User: The target is a DUF6233 domain-containing protein from Streptomyces spinosisporus, possibly just one domain of it, and the binder is a nanobody.

Target sequence: MPPPTRFKIVHRVSGGGEEYATVHQTGCKTESGEVRWVDVHEAFVALSDGVPGCTYCRPEVELGLDVG

Starting nanobody: DVQLVESGGGLVQPGGSLRLSCAASGRTLSDYATGWFRQAPGKEREFVVAIRRSGRTVDAVSLEGRFTISRDNAKNTVYLQINSLRPEDTAVYYCASDKWKLNYAGTYEGAYDYWGQGTLVTVSS

The two are predicted to dock like this:
Amino acid sequence: MPPPTRFKIVHRVSGGGEEYATVHQTGCKTESGEVRWVDVHEAFVALSDGVPGCTYCRPEVELGLDVG
Amino acid sequence: DVQLVESGGGLVQPGGSLRLSCAASGRTLSDYATGWFRQAPGKEREFVVAIRRSGRTVDAVSLEGRFTISRDNAKNTVYLQINSLRPEDTAVYYCASDKWKLNYAGTYEGAYDYWGQGTLVTVSS
């Protein structure tokens, strides 16, 4: 079954125990971790809250956002 | 071992106000995002309001600011203040908590992992 959404949030815990997440386009395979599949609106919310976008698949560019 | 228990629901008159509580055990709510959702009869559960770890809030624009979330860290409790109640606010209200420790508050059900049993608010017509 294909993913129902255009984006995903991938969550990881660093070796020091700190949690972080990155927004990706759904098909991006540059990172593994716990995944939440998200639509355009939720991807916008996460990026606007300061969750970084993947430097390879560039979800903020795909959305036309300046989250800087 | 994470439990969320909502309380404070009941029958209220239109134009009235009500405060709901969500008491948590098994985790410290200030480390996570907490949200309120509601489900009216025959409808899908919908986002109402959430509070981030930082204390900043986000609410559903369609609710016109009538719903305010707050958190009391000493009591490990989150509140939902509902003002200017209308018959269409009749619903079961749910508290939910994210398992991720990020300063991000999702506005959809899938962003939350722990859910309470709900508390019923009925606004007389």

Where is the site?

Model: It spans target strands bearing I9, H11, E19, Y20, E34 and R36, and a helical face bearing E42, V45 and D49. The nanobody meets it mainly through CDR3. Numbering runs sequentially along each chain, not by an antibody scheme. All structures and outcomes here are computed predictions, untested by experiment.

User: What does W100→E do to the starting nanobody?

Model: Predicted binding is much weaker. W100 in CDR3 lies against the target's I9, H11, E34 and R36 and hydrogen bonds to E34. The variant has no reliable pose, probably because glutamate gives up that broad ring and brings negative charge near E34.

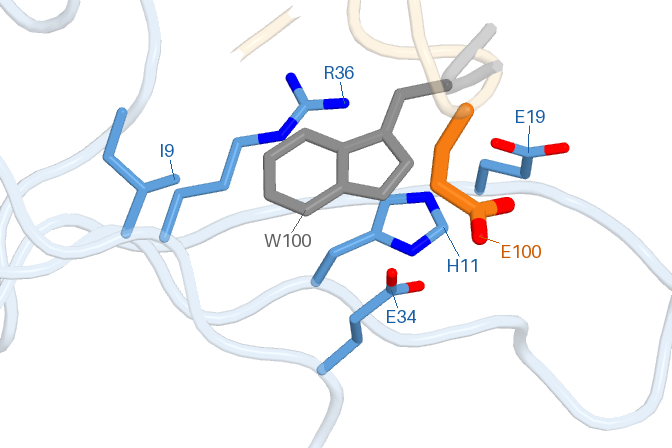
W100→E overlaid on the earlier pose near I9, H11, E34 and R36, with the old side chain gray, the new one orange and target residues blue. In every panel, a dashed line is a polar contact in that particular model; the description keeps to bonds found in a majority of the models.

User: And D98→Y?

Model: The modelled interface deteriorates sharply. D98 forms a salt bridge with the target's R36, which neutral, bulky tyrosine cannot replace. That may be why the nanobody is no longer placed with confidence.

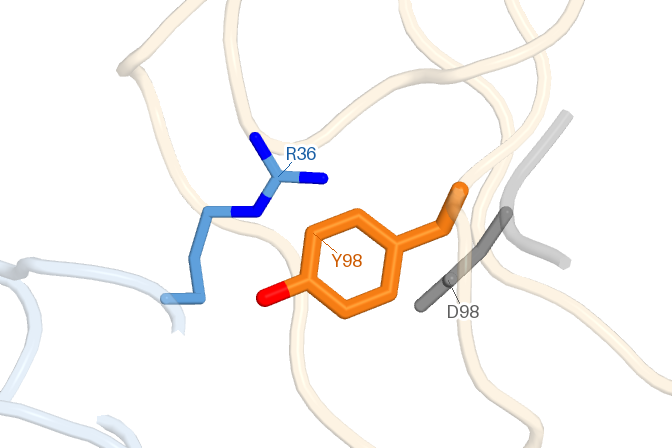
D98→Y beside target R36.

User: What about L102→F + Y108→H?

Model: This variant is expected to be a weaker binder, with an uncertain pose. L102 rests on the target's H11, E19, Y20 and A21, while Y108 covers V38 and E42. Phenylalanine may crowd the first patch and histidine cover less of the second, but their effects cannot be separated.

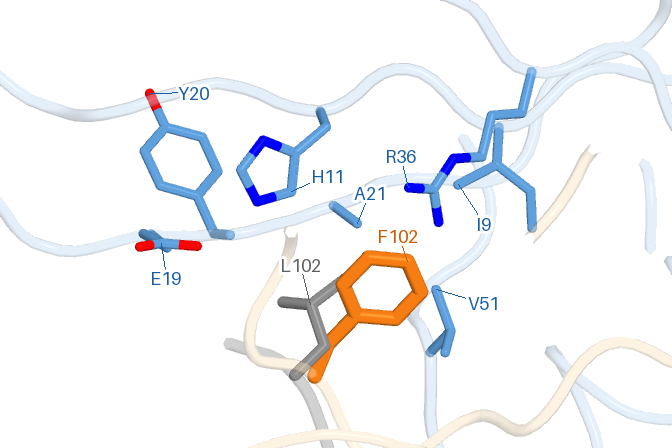
L102→F among target H11, E19, Y20 and A21.

User: How does G110→A + A111→L fare?

Model: Predicted affinity falls. The binder's G110 grazes the target's R36, and the backbone of A111 hydrogen bonds to it. Added bulk at either position could disturb this close approach, though no dependable pose emerges to show how.

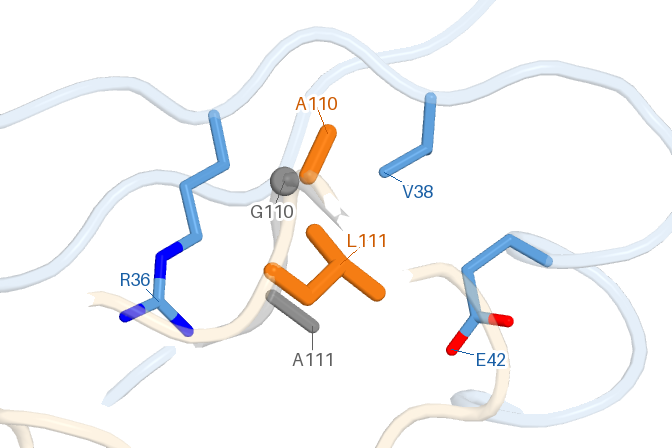
G110→A + A111→L near target R36, V38 and E42.

User: What happens with D113→R?

Model: Predicted binding is about the same, and the starting design remains the current lead. D113 has a salt bridge to the target's R36, whereas arginine makes no lasting contact. That bridge seems dispensable, perhaps because the binder's D98 also pairs with R36.

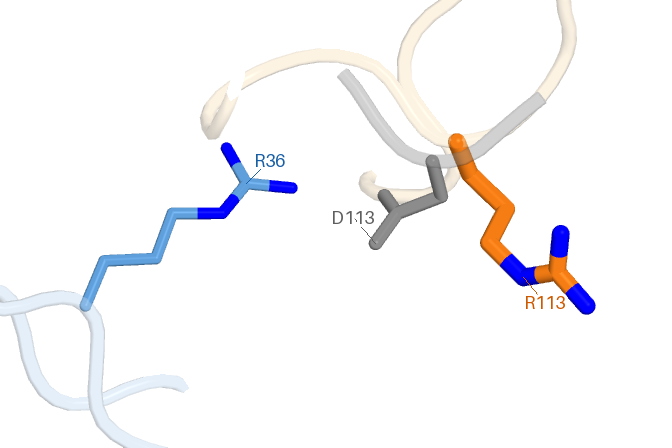
D113→R beside target R36.

User: And G106→A?

Model: The modelled interface is essentially unchanged in quality, so the mutation is not kept. Like glycine, alanine only brushes the target's E42. Nearby, the binder's Y104 gains packing on E42 and A111 on R36, while T107 loses its hydrogen bond to H41.

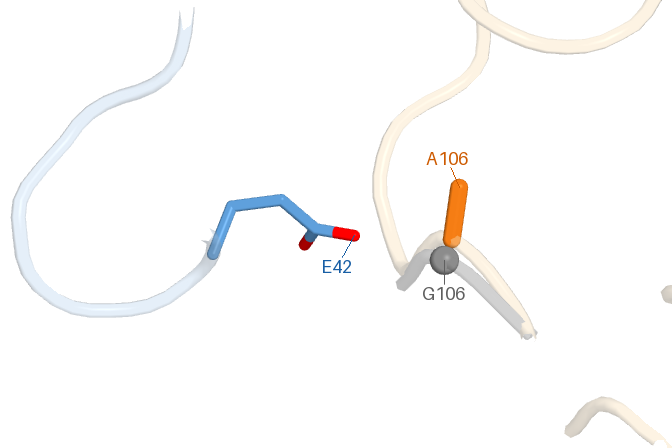
G106→A beside target E42.

User: What does L102→R do?

Model: It is predicted to destabilize the complex severely, leaving no clear pose. Arginine might seem a partner for the target's E19, but leucine also packs on H11, Y20 and A21. That patch probably suits a compact, nonpolar side chain better than a long, charged one.

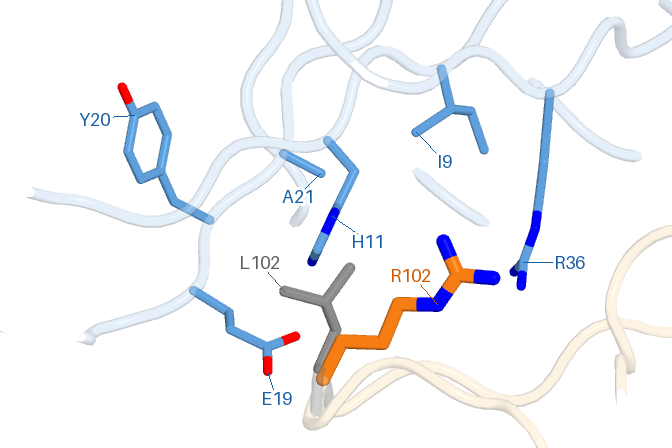
L102→R overlaid on the earlier pose near target H11, E19, Y20 and A21.

User: How about G106→P?

Model: The modelled interface improves, making this the current lead. Proline lightly touches the target's R36 as well as E42. The surrounding gains at Y104 and A111 and the loss at T107 match those with alanine, so they don't explain the difference. Proline restricts the backbone and may hold CDR3 in a suitable shape.

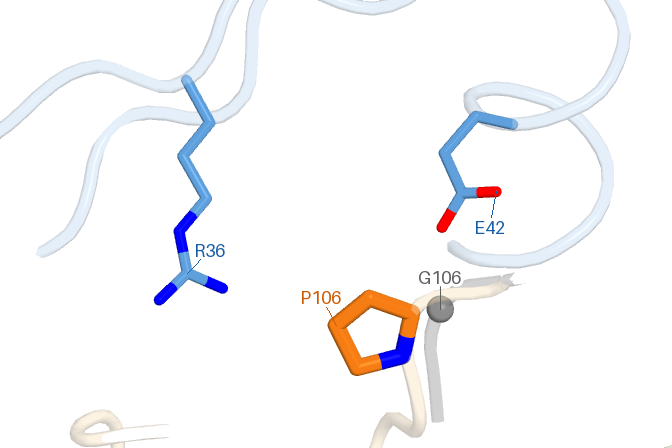
G106→P near target R36 and E42.

User: What does K101→R + D113→T do on that background?

Model: Predicted affinity rises, and both mutations join the current lead. R101 keeps lysine's packing and backbone hydrogen bond with the target's E19. T113 gives up the R36 salt bridge without a steady replacement, and the binder's L102 loses contact with A21. These contacts don't account for the gain, and neither mutation can be credited alone.

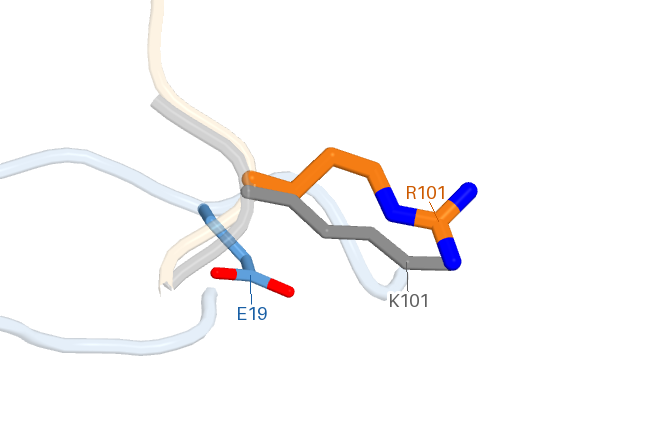
K101→R beside target E19.

User: And L102→F + T107→K?

Model: Predicted binding becomes far weaker, and the pose is unresolved. L102 sits on the target's H11, E19 and Y20, while T107 hydrogen bonds to E42 through side chain and backbone and packs on V45. Lysine could complement E42 in charge yet be too long for threonine's place. Phenylalanine appears in both this and an earlier unfavorable pair, but never alone, so either mutation may be responsible.

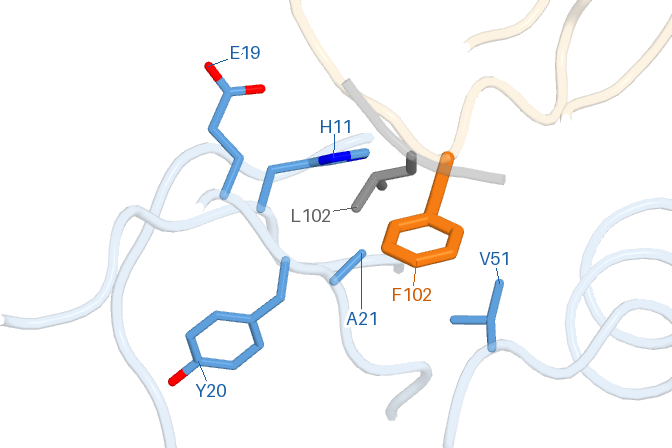
L102→F near target H11, E19, Y20 and A21.

User: What about Y104→I?

Model: The modelled interface deteriorates greatly. The binder's Y104 lies against the target's I9, E42, V45, A46, D49 and V51 and hydrogen bonds to E42. Isoleucine is hydrophobic but lacks the ring's reach and its hydroxyl, which plausibly explains why no convincing pose is found.

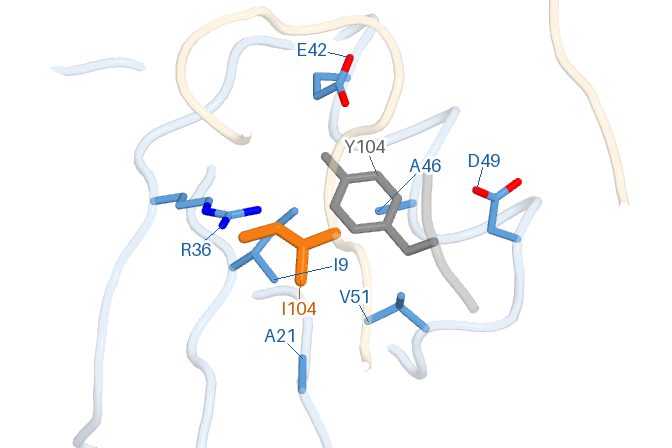
Y104→I overlaid on the earlier pose near target I9, E42, A46, D49 and V51.

User: How does A111→R fare?

Model: The variant is expected to be a much weaker binder, with no trustworthy placement. In the current lead, A111 packs on the target's R36 and hydrogen bonds to it through the backbone. Arginine likely brings too much bulk, along with a charge that repels R36.

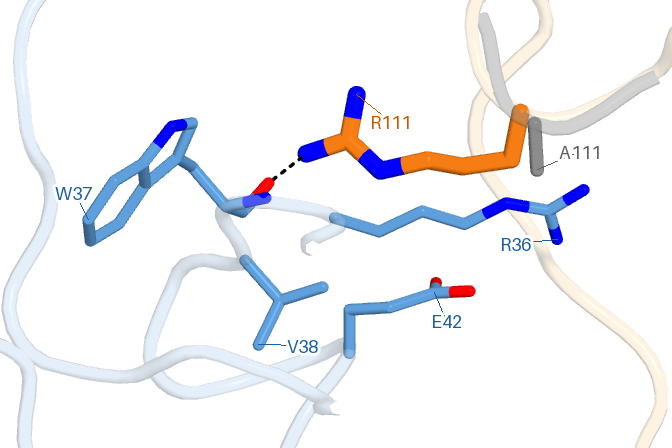
A111→R near target R36, W37, V38 and E42.

User: And A105→L?

Model: Predicted affinity drops steeply. The backbone of the binder's A105 hydrogen bonds to the target's D49. Leucine has the same backbone, so its larger side chain may be preventing that approach, although the pose is too uncertain to confirm it.

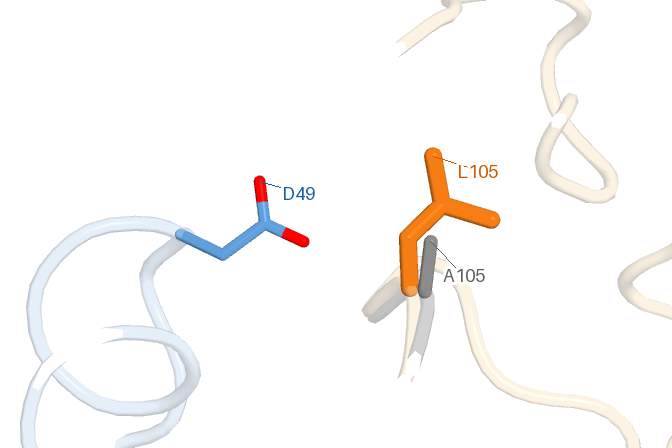
A105→L beside target D49.

User: What does Y104→S do?

Model: It is predicted to destabilize the complex badly, with no settled pose. Serine has a hydroxyl but is too short to span the target's I9, V45, A46 and V51. Together with the isoleucine result, this suggests that neither a hydroxyl nor hydrophobicity alone replaces tyrosine.

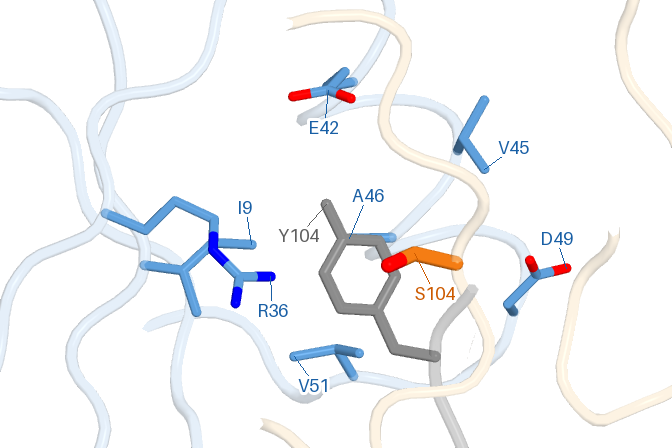
Y104→S near target I9, E42, V45, A46, D49 and V51.

User: What about W100→Y + R101→K?

Model: Predicted binding is far weaker, and the nanobody's position becomes unclear. Lysine at 101 holds the target's E19 in earlier leads, so suspicion falls on tyrosine, whose smaller ring may not reproduce tryptophan's packing across I9, H11, E34 and R36. The pair doesn't isolate that effect, however.

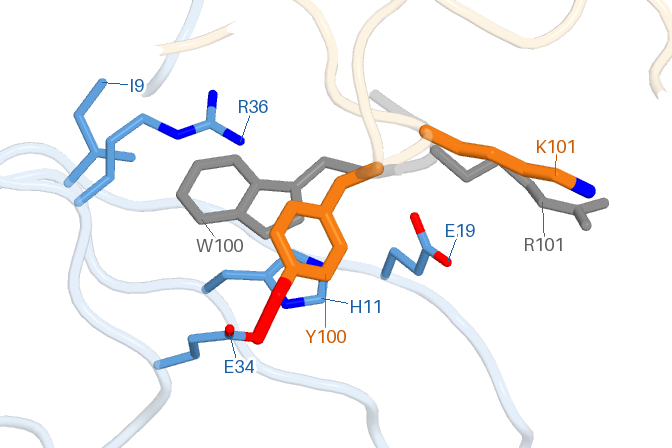
W100→Y + R101→K near target I9, H11, E19, E34 and R36.

User: And V58→H, in CDR2?

Model: Predicted binding is stronger, and this variant becomes the current lead. Valine has no persistent target contact, while histidine just reaches the target's V45 and D49. Its longer, polar side chain may suit this edge of the helix, though such light contact is only a tentative explanation.

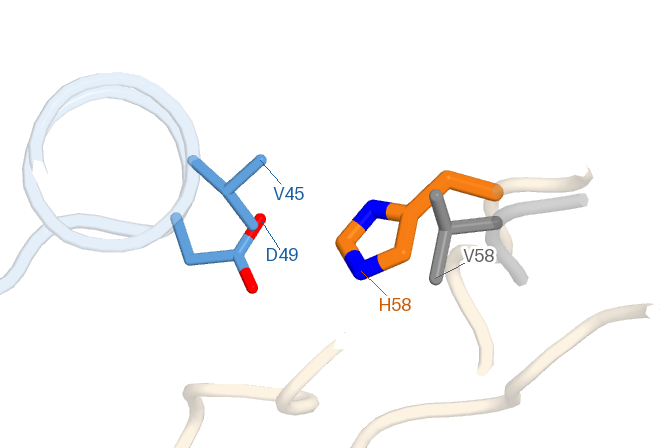
V58→H near target V45 and D49.

User: What happens with P106→K?

Model: The modelled interface deteriorates markedly, and no firm pose remains. Proline only skims the target's R36 and E42. Since flexible glycine and small alanine are both tolerated here, lysine's length or its charge near R36 probably matters beyond any loss of rigidity.

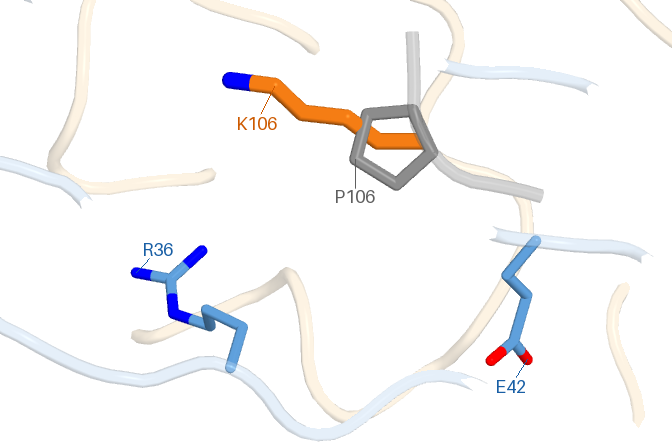
P106→K near target R36 and E42.

User: How about L102→T + Y108→R?

Model: Predicted affinity falls a long way. T102 packs on the target's Y20 and A21 but lacks leucine's contacts with H11 and E19. R108 still packs on E42 and adds a hydrogen bond to the backbone of W37, yet loses tyrosine's contact with V38. The binder's Y104 also slips off D49. The lost packing seems to outweigh the new bond, with neither mutation singled out.

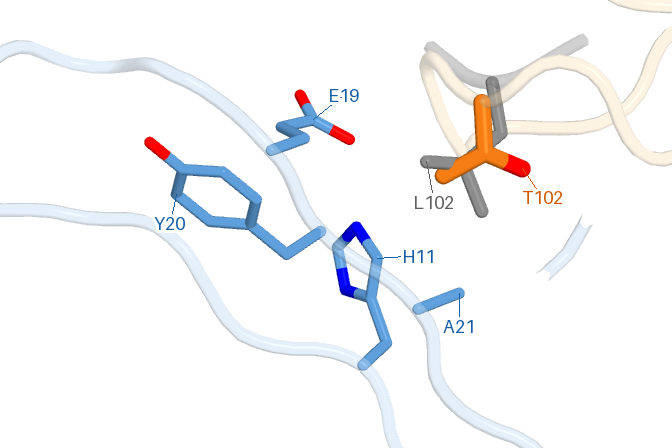
L102→T near target H11, E19, Y20 and A21.

User: And S54→N?

Model: Predicted binding hardly changes, so the current lead stays. Neither serine nor asparagine at this CDR2 position makes steady contact with the target, which fits the neutral outcome.

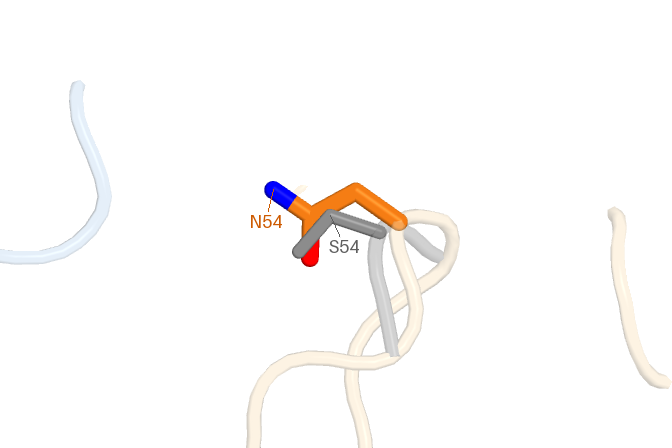
S54→N, with no target residue close enough to be drawn.

User: Which design comes out best overall?

Model: The one carrying V58→H + K101→R + G106→P + D113→T. It is expected to be a much stronger binder than the start, though its modelled interface is only moderately confident.

Final nanobody: DVQLVESGGGLVQPGGSLRLSCAASGRTLSDYATGWFRQAPGKEREFVVAIRRSGRTHDAVSLEGRFTISRDNAKNTVYLQINSLRPEDTAVYYCASDKWRLNYAPTYEGAYTYWGQGTLVTVSS

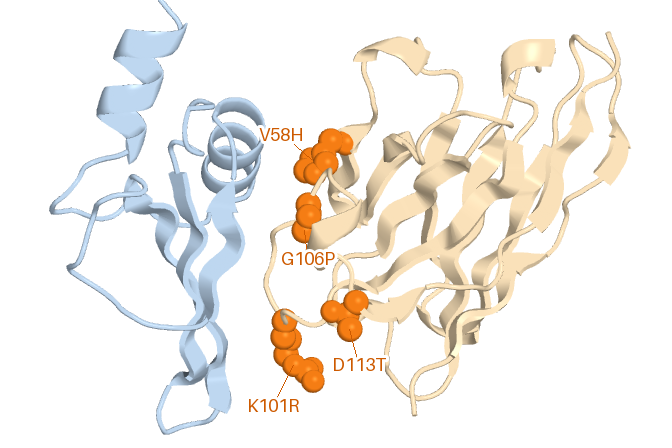
The whole final complex, with the target pale blue, the binder pale orange and side chains that differ from the start as orange spheres.

User: So what does this target want from a binder?

Model: The predictions favor a CDR3 anchored by tryptophan at 100, over the target's I9, H11, E34 and R36, and tyrosine at 104, against I9 and the helix. They favor leucine at 102 for the H11 and Y20 patch, and aspartate at 98 to pair with R36. The best design also retains salt bridges from its R52 to the target's D49 and its K99 to E34, both untested by mutation, plus T107 and Y108 against E42, which are changed only in pairs.

Alanine is favored at 105 and 111, where the backbone makes the hydrogen bonds. The predicted gains come from proline at 106, histidine at 58, and arginine at 101 together with threonine at 113. The changes to avoid are shrinking the aromatic anchors, removing the charge at 98, adding bulk at 105 or 111, and placing long, positive side chains at 102 or 106, even with a target glutamate close by.